The starting design is a 70-residue minibinder that rests its second helix, the end of its first helix and the adjoining loops against a bacterial HTH LytTR-type domain-containing protein. All structures and effects on binding described here are inferred by computation, and none has been measured.

Target sequence: MKVTIELESVKEPYAEIHAKEITEEITKAVSLLEGEYRESILAVERDEKYIILKPEEIYMVRVEKEKVVVYTTRDFYYARSRLYEMEQRLGKDFLRISKTTIVNLNQLDSVEPSFSGTMYLKLKNGCKDYISRKYLPQFKKYLGL

Starting binder sequence: MEEKRKRLIAKLMEVMKKNSGLDDEEVEEEVLGMLKFLQENRGIVPKGFFLDEEFLEIYEEFGIEVEVLQ

Folding the sequences together gives this model.
């Protein structure tokens, strides 16, 4: 595929693809150019149904009994992704706080000292967890503590 | 006396392990620290340390008085 780039005064960038047929390569290119919104969504499941969540709907992701559980404002769902894959997809507003838990920092309600010298956090939907000692330095750094 | 304390610790650890991402060692450390703090402060703790309703229910079951400061 031959590609050229033109710099000009436009309100919004645009692209045109001229081809005899739609190929898989062209489909991937179009998805990339349109797909920032799609990269910001996650498919999760409950009761054999898949639903689509946006990262801002997610409060906490935690491994519970060998399953990756995704908590929203009032409900929970299951993800097929492993915790580390969720961590990569959710982006900069999410932070891992233990071996098993990722939280949405935009949903943080309060942080208090624990009795063993770590921290205990609460999210605005009532989700809560302790920050593991291994993860405490990066959590403090993120909050400016 | 000692059997009551062992049951208390076991119940607190079970709740914390269920409701957190801590491993067994971290759970035990936190529970023992919590009980030591209660003893040293005669059941008076800052707000937030015992906001977990399940912990408060266990303390009530075992006759441990806790006063959470506002």
């Amino acid at each position: 595929m031959k590609v050229t780039i033109e710099l000009e005064s436009v309100k919004e960038p645009y692209a045109e693809i001229h081809a005899k047929e739609i190929t898989e390569e062209i489909t991937k290119a179009v998805s990339l150019l349109e797909g920032e919104y799609r990269e910001s969504i996650l498919a999760v499941e409950r009761d054999e149904k898949y639903i689509i969540l946006k990262p801002e709907e997610i409060y906490m992701v935690r491994v519970e009994k060998e399953k990756v559980v995704v908590y929203t404002t009032r409900d929970f769902y299951y993800a097929r992704s492993r915790l580390y894959e969720m961590e990569q997809r959710l982006g900069k507003d999410f932070l891992r706080i233990s071996k098993t838990t990722i939280v949405n920092l935009n949903q943080l309600d309060s942080v208090e000292p624990s009795f063993s010298g770590t921290m205990y956090l609460k999210l605005k939907n009532g989700c809560k967890d302790y920050i593991s000692r291994k993860y405490l330095p990066q959590f403090k750094k993120y909050l400016g503590l | 006396m000692e059997e009551k304390r062992k049951r208390l610790i076991a119940k607190l650890m079970e709740v914390m392990k269920k409701n957190s991402g801590l491993d067994d060692e971290e759970v035990e450390e936190e529970v023992l620290g919590m009980l030591k703090f209660l003893q040293e402060n005669r059941g008076i703790v800052p707000k937030g340390f015992f906001l977990d309703e399940e912990f408060l229910e266990i303390y009530e079951e075992f006759g441990i008085e806790v006063e959470v400061l506002q």

Binder Met34, Phe37, Phe49 and Phe50 gather around Phe115 in a target loop, while binder Met16 and Leu22 lie against target Tyr130. Binder Glu30 hydrogen-bonds to target Ser114 and Ser116 and to the backbone of Phe115 and Ser116, and its neighbor Glu29 forms a salt bridge with target Arg133. Every substitution is made in the binder, and each variant is compared with the running best, initially this design.

The first variant, p.Gly21Lys with p.Asp52Pro, is expected to reduce affinity. In the starting loops, the Gly21 backbone hydrogen-bonds to target Asp129, and Asp52 grazes target Lys128. The variant cannot be placed reliably, though replacing glycine and introducing proline could each restrict a loop's shape.

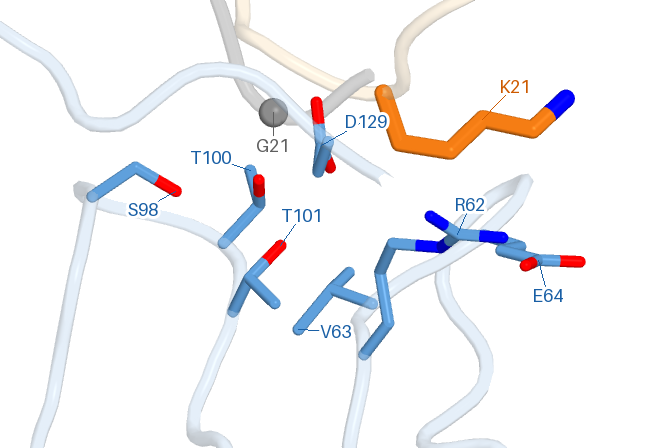
Binder p.Gly21Lys near target Arg62, Thr100 and Asp129, with the old residue gray, the new side chain orange and target residues blue. In every panel, a dashed line is a polar contact in that particular model; a bond that most other predictions lack is treated as absent in the text.

Combining p.Leu22Ile and p.Phe37Leu leaves predicted affinity about the same. Loop residue Ile22 keeps target Tyr130 but loses Ser132, and Leu37 in helix 2 still meets target Phe115. Other hydrophobic side chains seem acceptable here, but neither is retained.

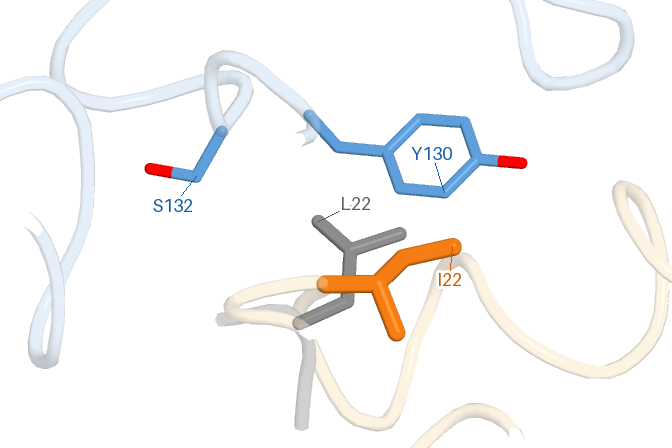
Binder p.Leu22Ile beside target Tyr130 and Ser132.

For p.Gly21Ile with p.Met34Tyr, predicted affinity is far lower, and no dependable binding mode emerges. Branched isoleucine may distort the loop that bonds to target Asp129, or tyrosine may not fit where Met34 in helix 2 meets target Phe115.

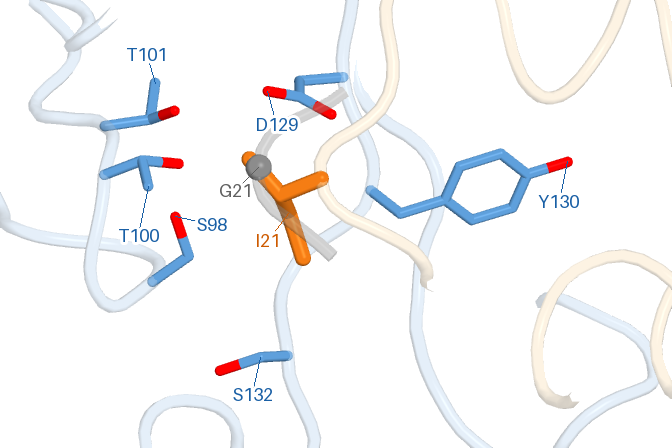
Binder p.Gly21Ile near target Thr100, Asp129 and Tyr130.

With p.Ser20Phe and p.Phe37Val, the design is about as likely to bind, by the model. Where Ser20 only skims the surface, Phe20 reaches from its loop to target Tyr120, Lys128, Asp129 and Tyr130, and Val37 maintains contact with target Phe115. The added packing may offset the smaller residue at 37, or neither may matter much. The pair is set aside.

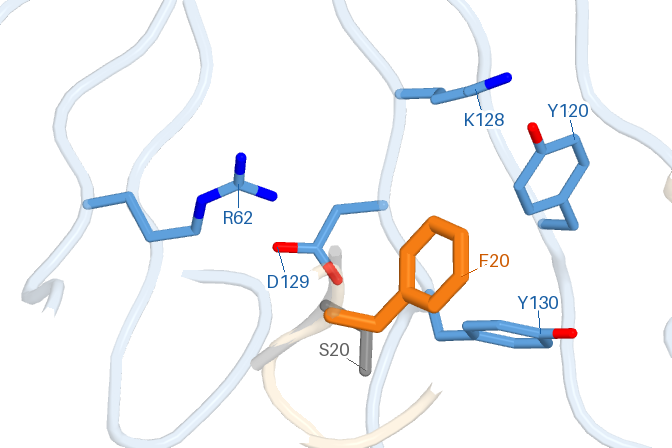
Binder p.Ser20Phe beside target Tyr120, Lys128, Asp129 and Tyr130.

The pair p.Ser20Arg and p.Met34Phe is expected to hurt greatly. Its contacts are uncertain, but arginine brings a positive charge near target Arg62, and a rigid ring at 34 may again suit target Phe115 less well than flexible methionine.

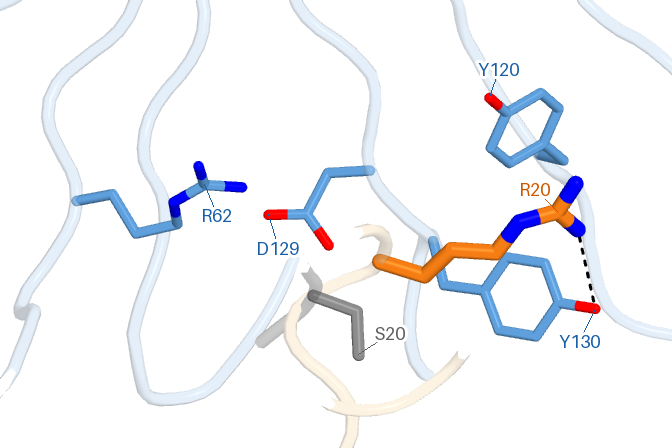
Binder p.Ser20Arg near target Arg62, Asp129 and Tyr130.

Introducing p.Glu30Lys and p.Phe49Leu makes the design less likely to bind, by the model, and leaves its placement unresolved. Lysine cannot accept the hydrogen bonds that Glu30 in helix 2 receives from the target's Ser114–Ser116 loop. That is a plausible cause, although the change at 49, beside target Pro113 and Phe115, could contribute.

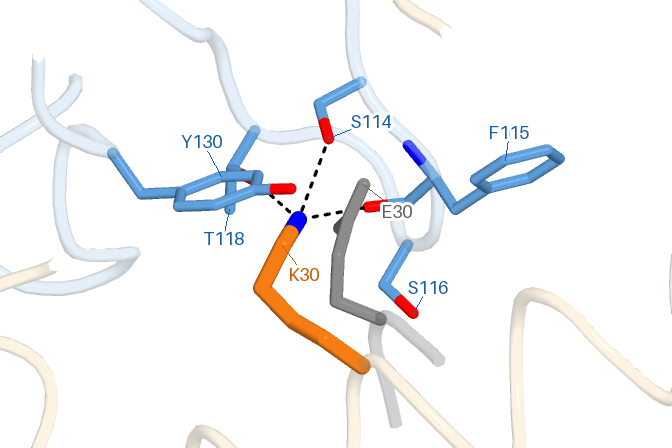
Binder p.Glu30Lys facing target Ser114, Phe115 and Ser116.

On its own, p.Phe49Met has little effect on predicted affinity. Methionine in this loop keeps the contact with target Phe115 and gives up Pro113, suggesting that the ring is dispensable. It is not carried forward.

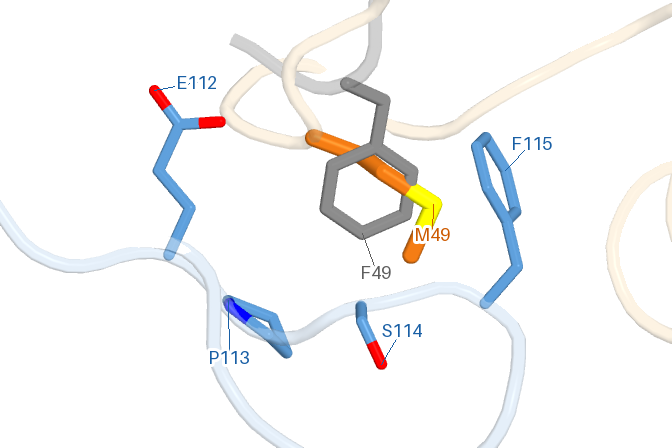
Binder p.Phe49Met beside target Pro113 and Phe115.

Together, p.Glu29Trp and p.Glu30Met are expected to reduce affinity sharply. No reliable complex is obtained, but these nonpolar side chains cannot reproduce the salt bridge to target Arg133 or the hydrogen-bond network around target Ser114 and Ser116.

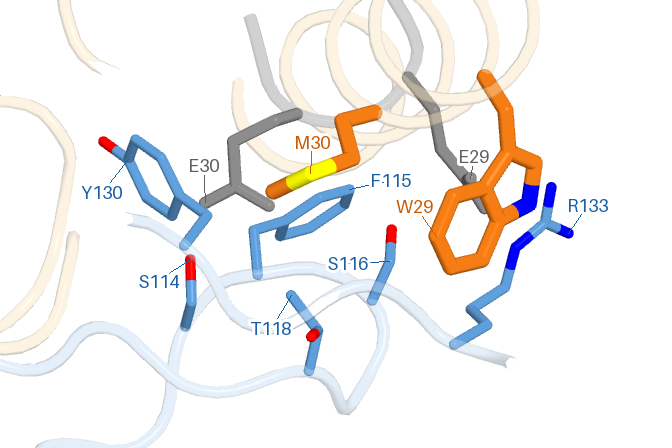
Binder p.Glu30Met and p.Glu29Trp near target Ser114, Ser116 and Arg133.

Predicted affinity holds roughly steady with p.Gly21Tyr and p.Glu30Leu. The binder shifts, and Leu30 lies against target Ser116, Thr118 and Tyr130 without the former hydrogen bonds. Tyr21 meets target Arg62 and Glu64, its backbone bonding to Thr100 as well as Asp129. Binder Glu25 gains a salt bridge to target Lys99 as Glu29 loses its own. The new contacts may compensate for the old, but the starting design remains the running best.

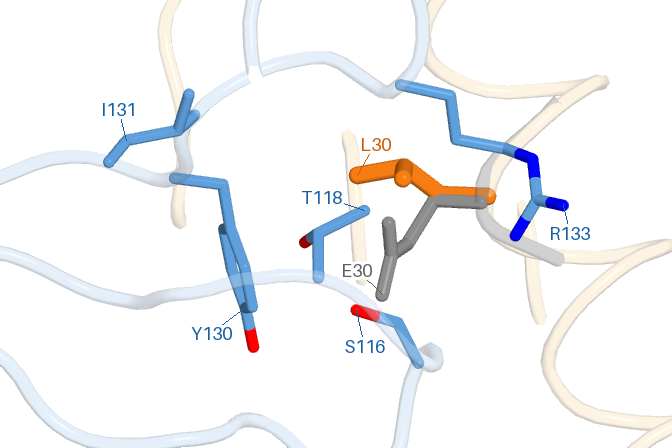
Binder p.Glu30Leu near target Ser116, Thr118 and Tyr130, with the old binder laid onto the new pose.

When p.Glu30Leu is paired instead with p.Phe50Trp, predicted affinity is lower and the binding mode is unclear. The Glu30 hydrogen bonds may now be lost without compensation, or tryptophan may crowd the binder loop beside target Phe115.

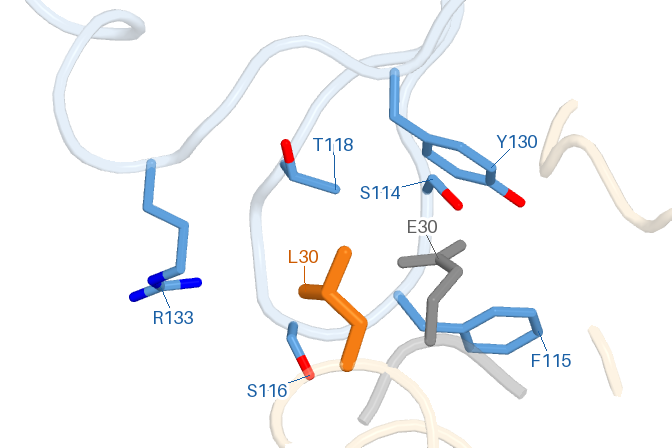
Binder p.Glu30Leu near target Ser114, Phe115, Ser116 and Tyr130.

A variant carrying p.Glu26Gln and p.Glu30Ile is far less likely to bind, by the model, and cannot be positioned with confidence. Glutamine could in principle preserve the hydrogen bond from position 26 in helix 2 to target Ser132. Loss of the carboxylate at 30 therefore seems the likelier cause, though the two effects are not separated.

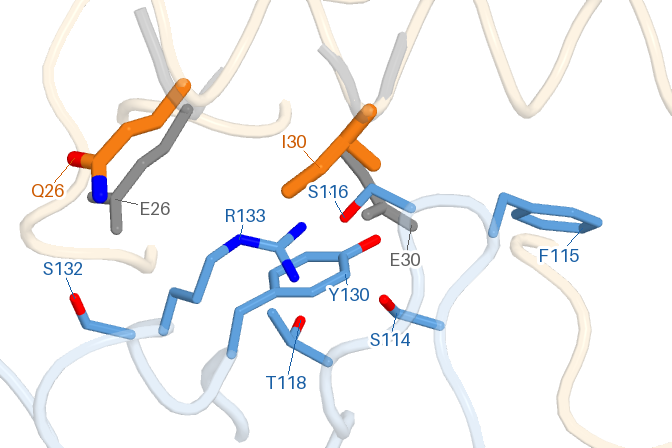
Binder p.Glu30Ile and p.Glu26Gln near target Ser114, Ser116 and Ser132, with the variant laid onto the earlier design's pose.

The substitutions p.Leu22Met and p.Asp52Trp are expected to hurt. Methionine may fit target Tyr130 and Ser132 less well than leucine, or tryptophan may be too bulky near target Lys128; without a trustworthy structure, the cause stays open.

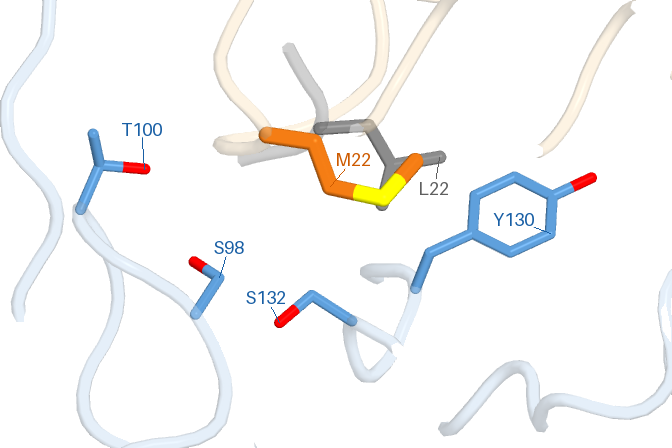
Binder p.Leu22Met beside target Tyr130 and Ser132.

The substitutions p.Gly33Ala and p.Asp52Met are expected to enhance affinity. Gly33 in helix 2 hardly reaches target Phe115, whereas Ala33 rests against both Phe115 and Ser116. Its methyl group may fill a small gap, and alanine also favors a helix. Met52 trades a glancing contact with target Lys128 for one with Tyr120. Neither substitution is tested alone, and both enter the running best.

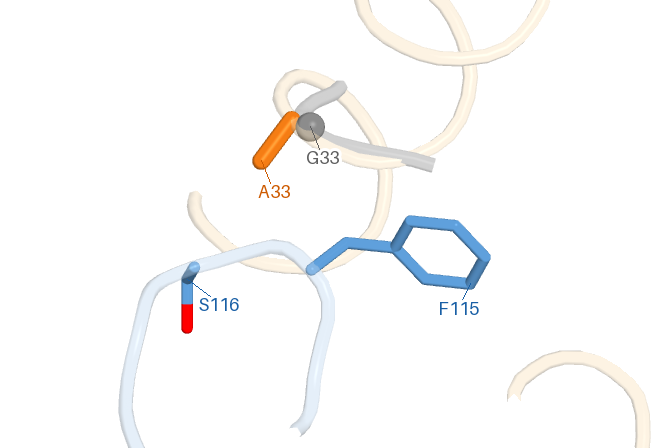
Binder p.Gly33Ala beside target Phe115 and Ser116.

Adding p.Phe49Leu and p.Phe50Ala gives higher predicted affinity. Leu49 preserves contact with target Pro113 and Phe115. Phe50 by now only brushes Phe115, while Ala50 forms a backbone-to-backbone hydrogen bond with target Pro113 and meets Tyr120. Elsewhere, binder Met52 reaches target Tyr130 as Ser20 leaves it, and binder Glu54 gains a salt bridge to target Lys128. Smaller side chains may let the loop settle closer, and both are kept.

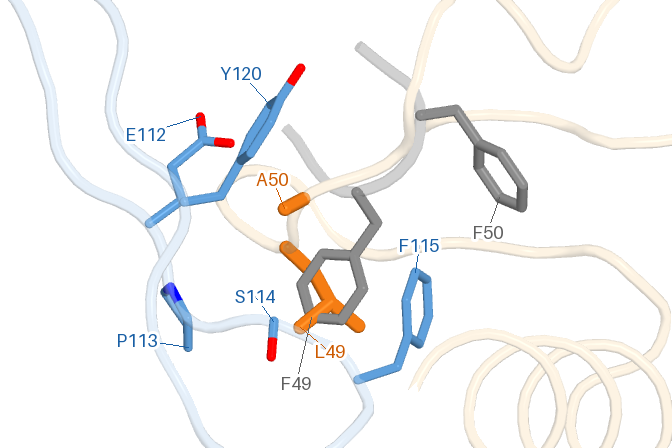
Binder p.Phe50Ala and p.Phe49Leu near target Pro113, Phe115 and Tyr120, with the old binder laid onto the new pose.

In the same loop, p.Leu49Phe with p.Ala50Val is expected to reduce affinity greatly. Both positions retain their contacts, and Val50 adds target Ser114 and Phe115. However, binder Leu51 loses target Phe115, and binder Glu53 loses a salt bridge to target Lys128. Extra bulk may displace these neighbors, although the contacts hardly explain so large a drop.

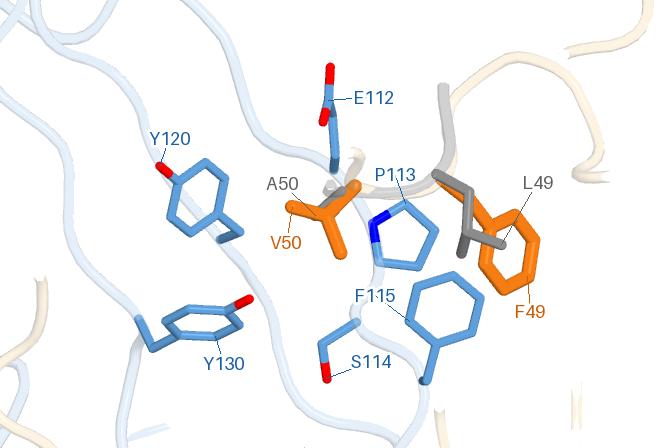
Binder p.Ala50Val and p.Leu49Phe near target Pro113, Ser114, Phe115 and Tyr120.

With p.Leu22Glu and p.Leu51Phe, the design is much less likely to bind, by the model. Its placement is uncertain, but glutamate puts a charge where leucine covers target Tyr130, and phenylalanine may overfill the space Leu51 occupies beside target Phe115.

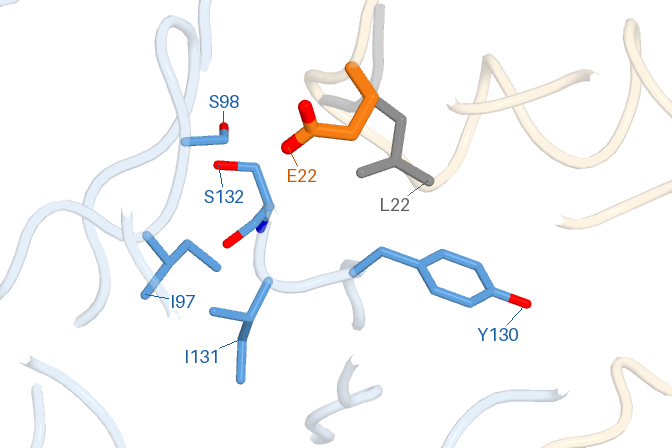
Binder p.Leu22Glu near target Tyr130, Ile131 and Ser132.

The pair p.Phe37Tyr and p.Ile58Val is expected to help. Tyr37 keeps a ring against target Phe115, while position 58 in helix 3 has no lasting target contact before or after. Binder Val45 now meets target Phe115 and Met52 meets target Tyr120, suggesting a repacking that either substitution could cause. Both join the running best.

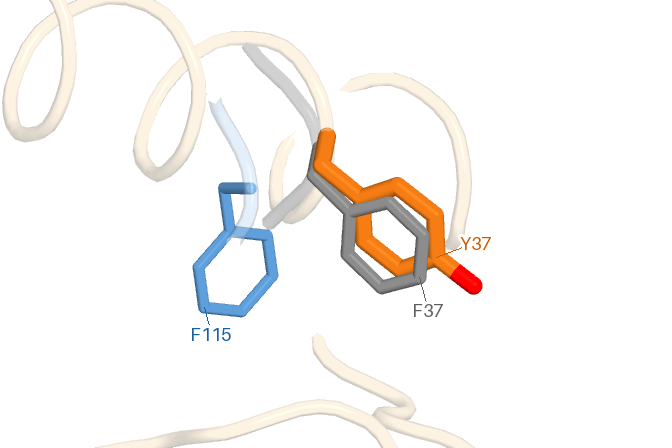
Binder p.Phe37Tyr beside target Phe115.

For p.Glu26Thr with p.Phe55Met, predicted affinity is far lower. Glu26 hydrogen-bonds to target Ser132 and the backbone of Arg133, and the shorter threonine makes no persistent contact. Met55 in helix 3 also loses the light touch of Phe55 on target Tyr130. The missing hydrogen bonds offer a plausible explanation, though either substitution may contribute.

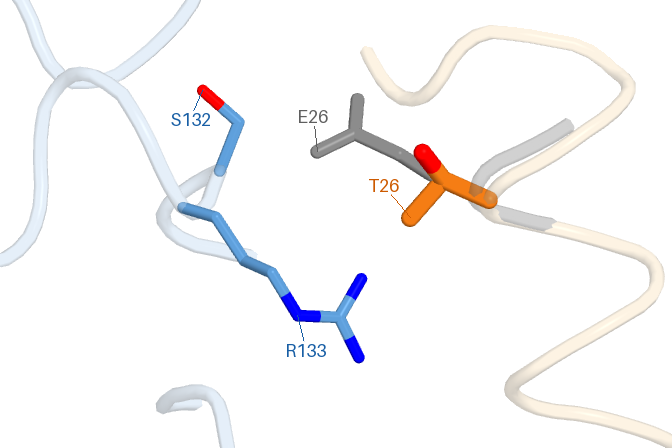
Binder p.Glu26Thr near target Ser132 and Arg133.

The single substitution p.Tyr59Phe is expected to enhance affinity and is kept. Neither side chain at this helix 3 position consistently touches the target, so contacts do not explain the gain. Removing the hydroxyl may improve packing within the binder.

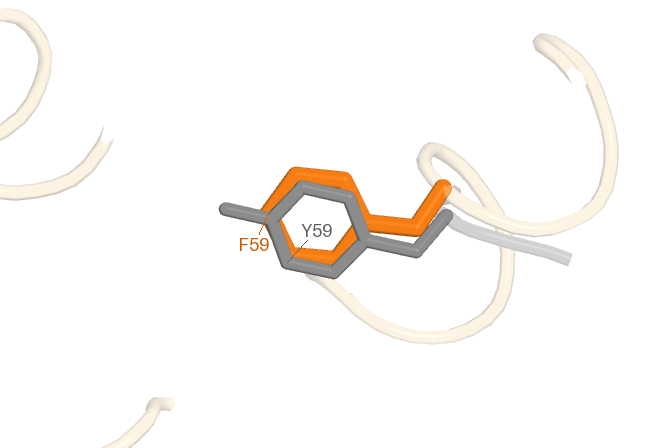
Binder p.Tyr59Phe, with no target residue close enough to be drawn.

This last variant is the best overall, with far higher predicted affinity than the starting design and a confidently modelled interface. It carries p.Gly33Ala, p.Phe37Tyr, p.Phe49Leu, p.Phe50Ala, p.Asp52Met, p.Ile58Val and p.Tyr59Phe.

Final binder sequence: MEEKRKRLIAKLMEVMKKNSGLDDEEVEEEVLAMLKYLQENRGIVPKGLALMEEFLEVFEEFGIEVEVLQ

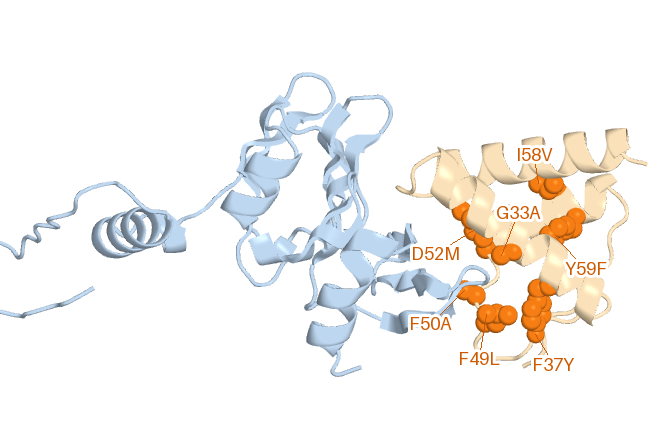
The final complex, with the target pale blue, the binder pale orange and side chains that differ from the start shown as orange spheres.

The predictions favor a binder that surrounds target Phe115 with largely hydrophobic side chains, here Ala33, Met34, Tyr37, Val45, Leu49 and Leu51, and covers target Tyr130 with Met16 and Leu22. Binder position 37 appears tolerant of different sizes, whereas leucine at 49 with a small alanine at 50 seems to suit the loop that bonds to the target Pro113 backbone. Around this patch, the model favors binder glutamates: Glu30 for the target's Ser114–Ser116 loop, Glu26 and Glu29 for target Ser132 and Arg133, and Glu54 for target Lys128. Glycine remains a sound choice at binder position 21, and phenylalanine is favored over tyrosine at 59, away from the interface.

The evidence on what to avoid comes from paired substitutions and is less specific. The predictions disfavor aromatic rings at binder position 34, a negative charge at 22, added bulk at 49 and 50, and a short side chain at 26. They also disfavor replacing Glu30, which is tolerated only alongside Tyr21 in a shifted binding mode.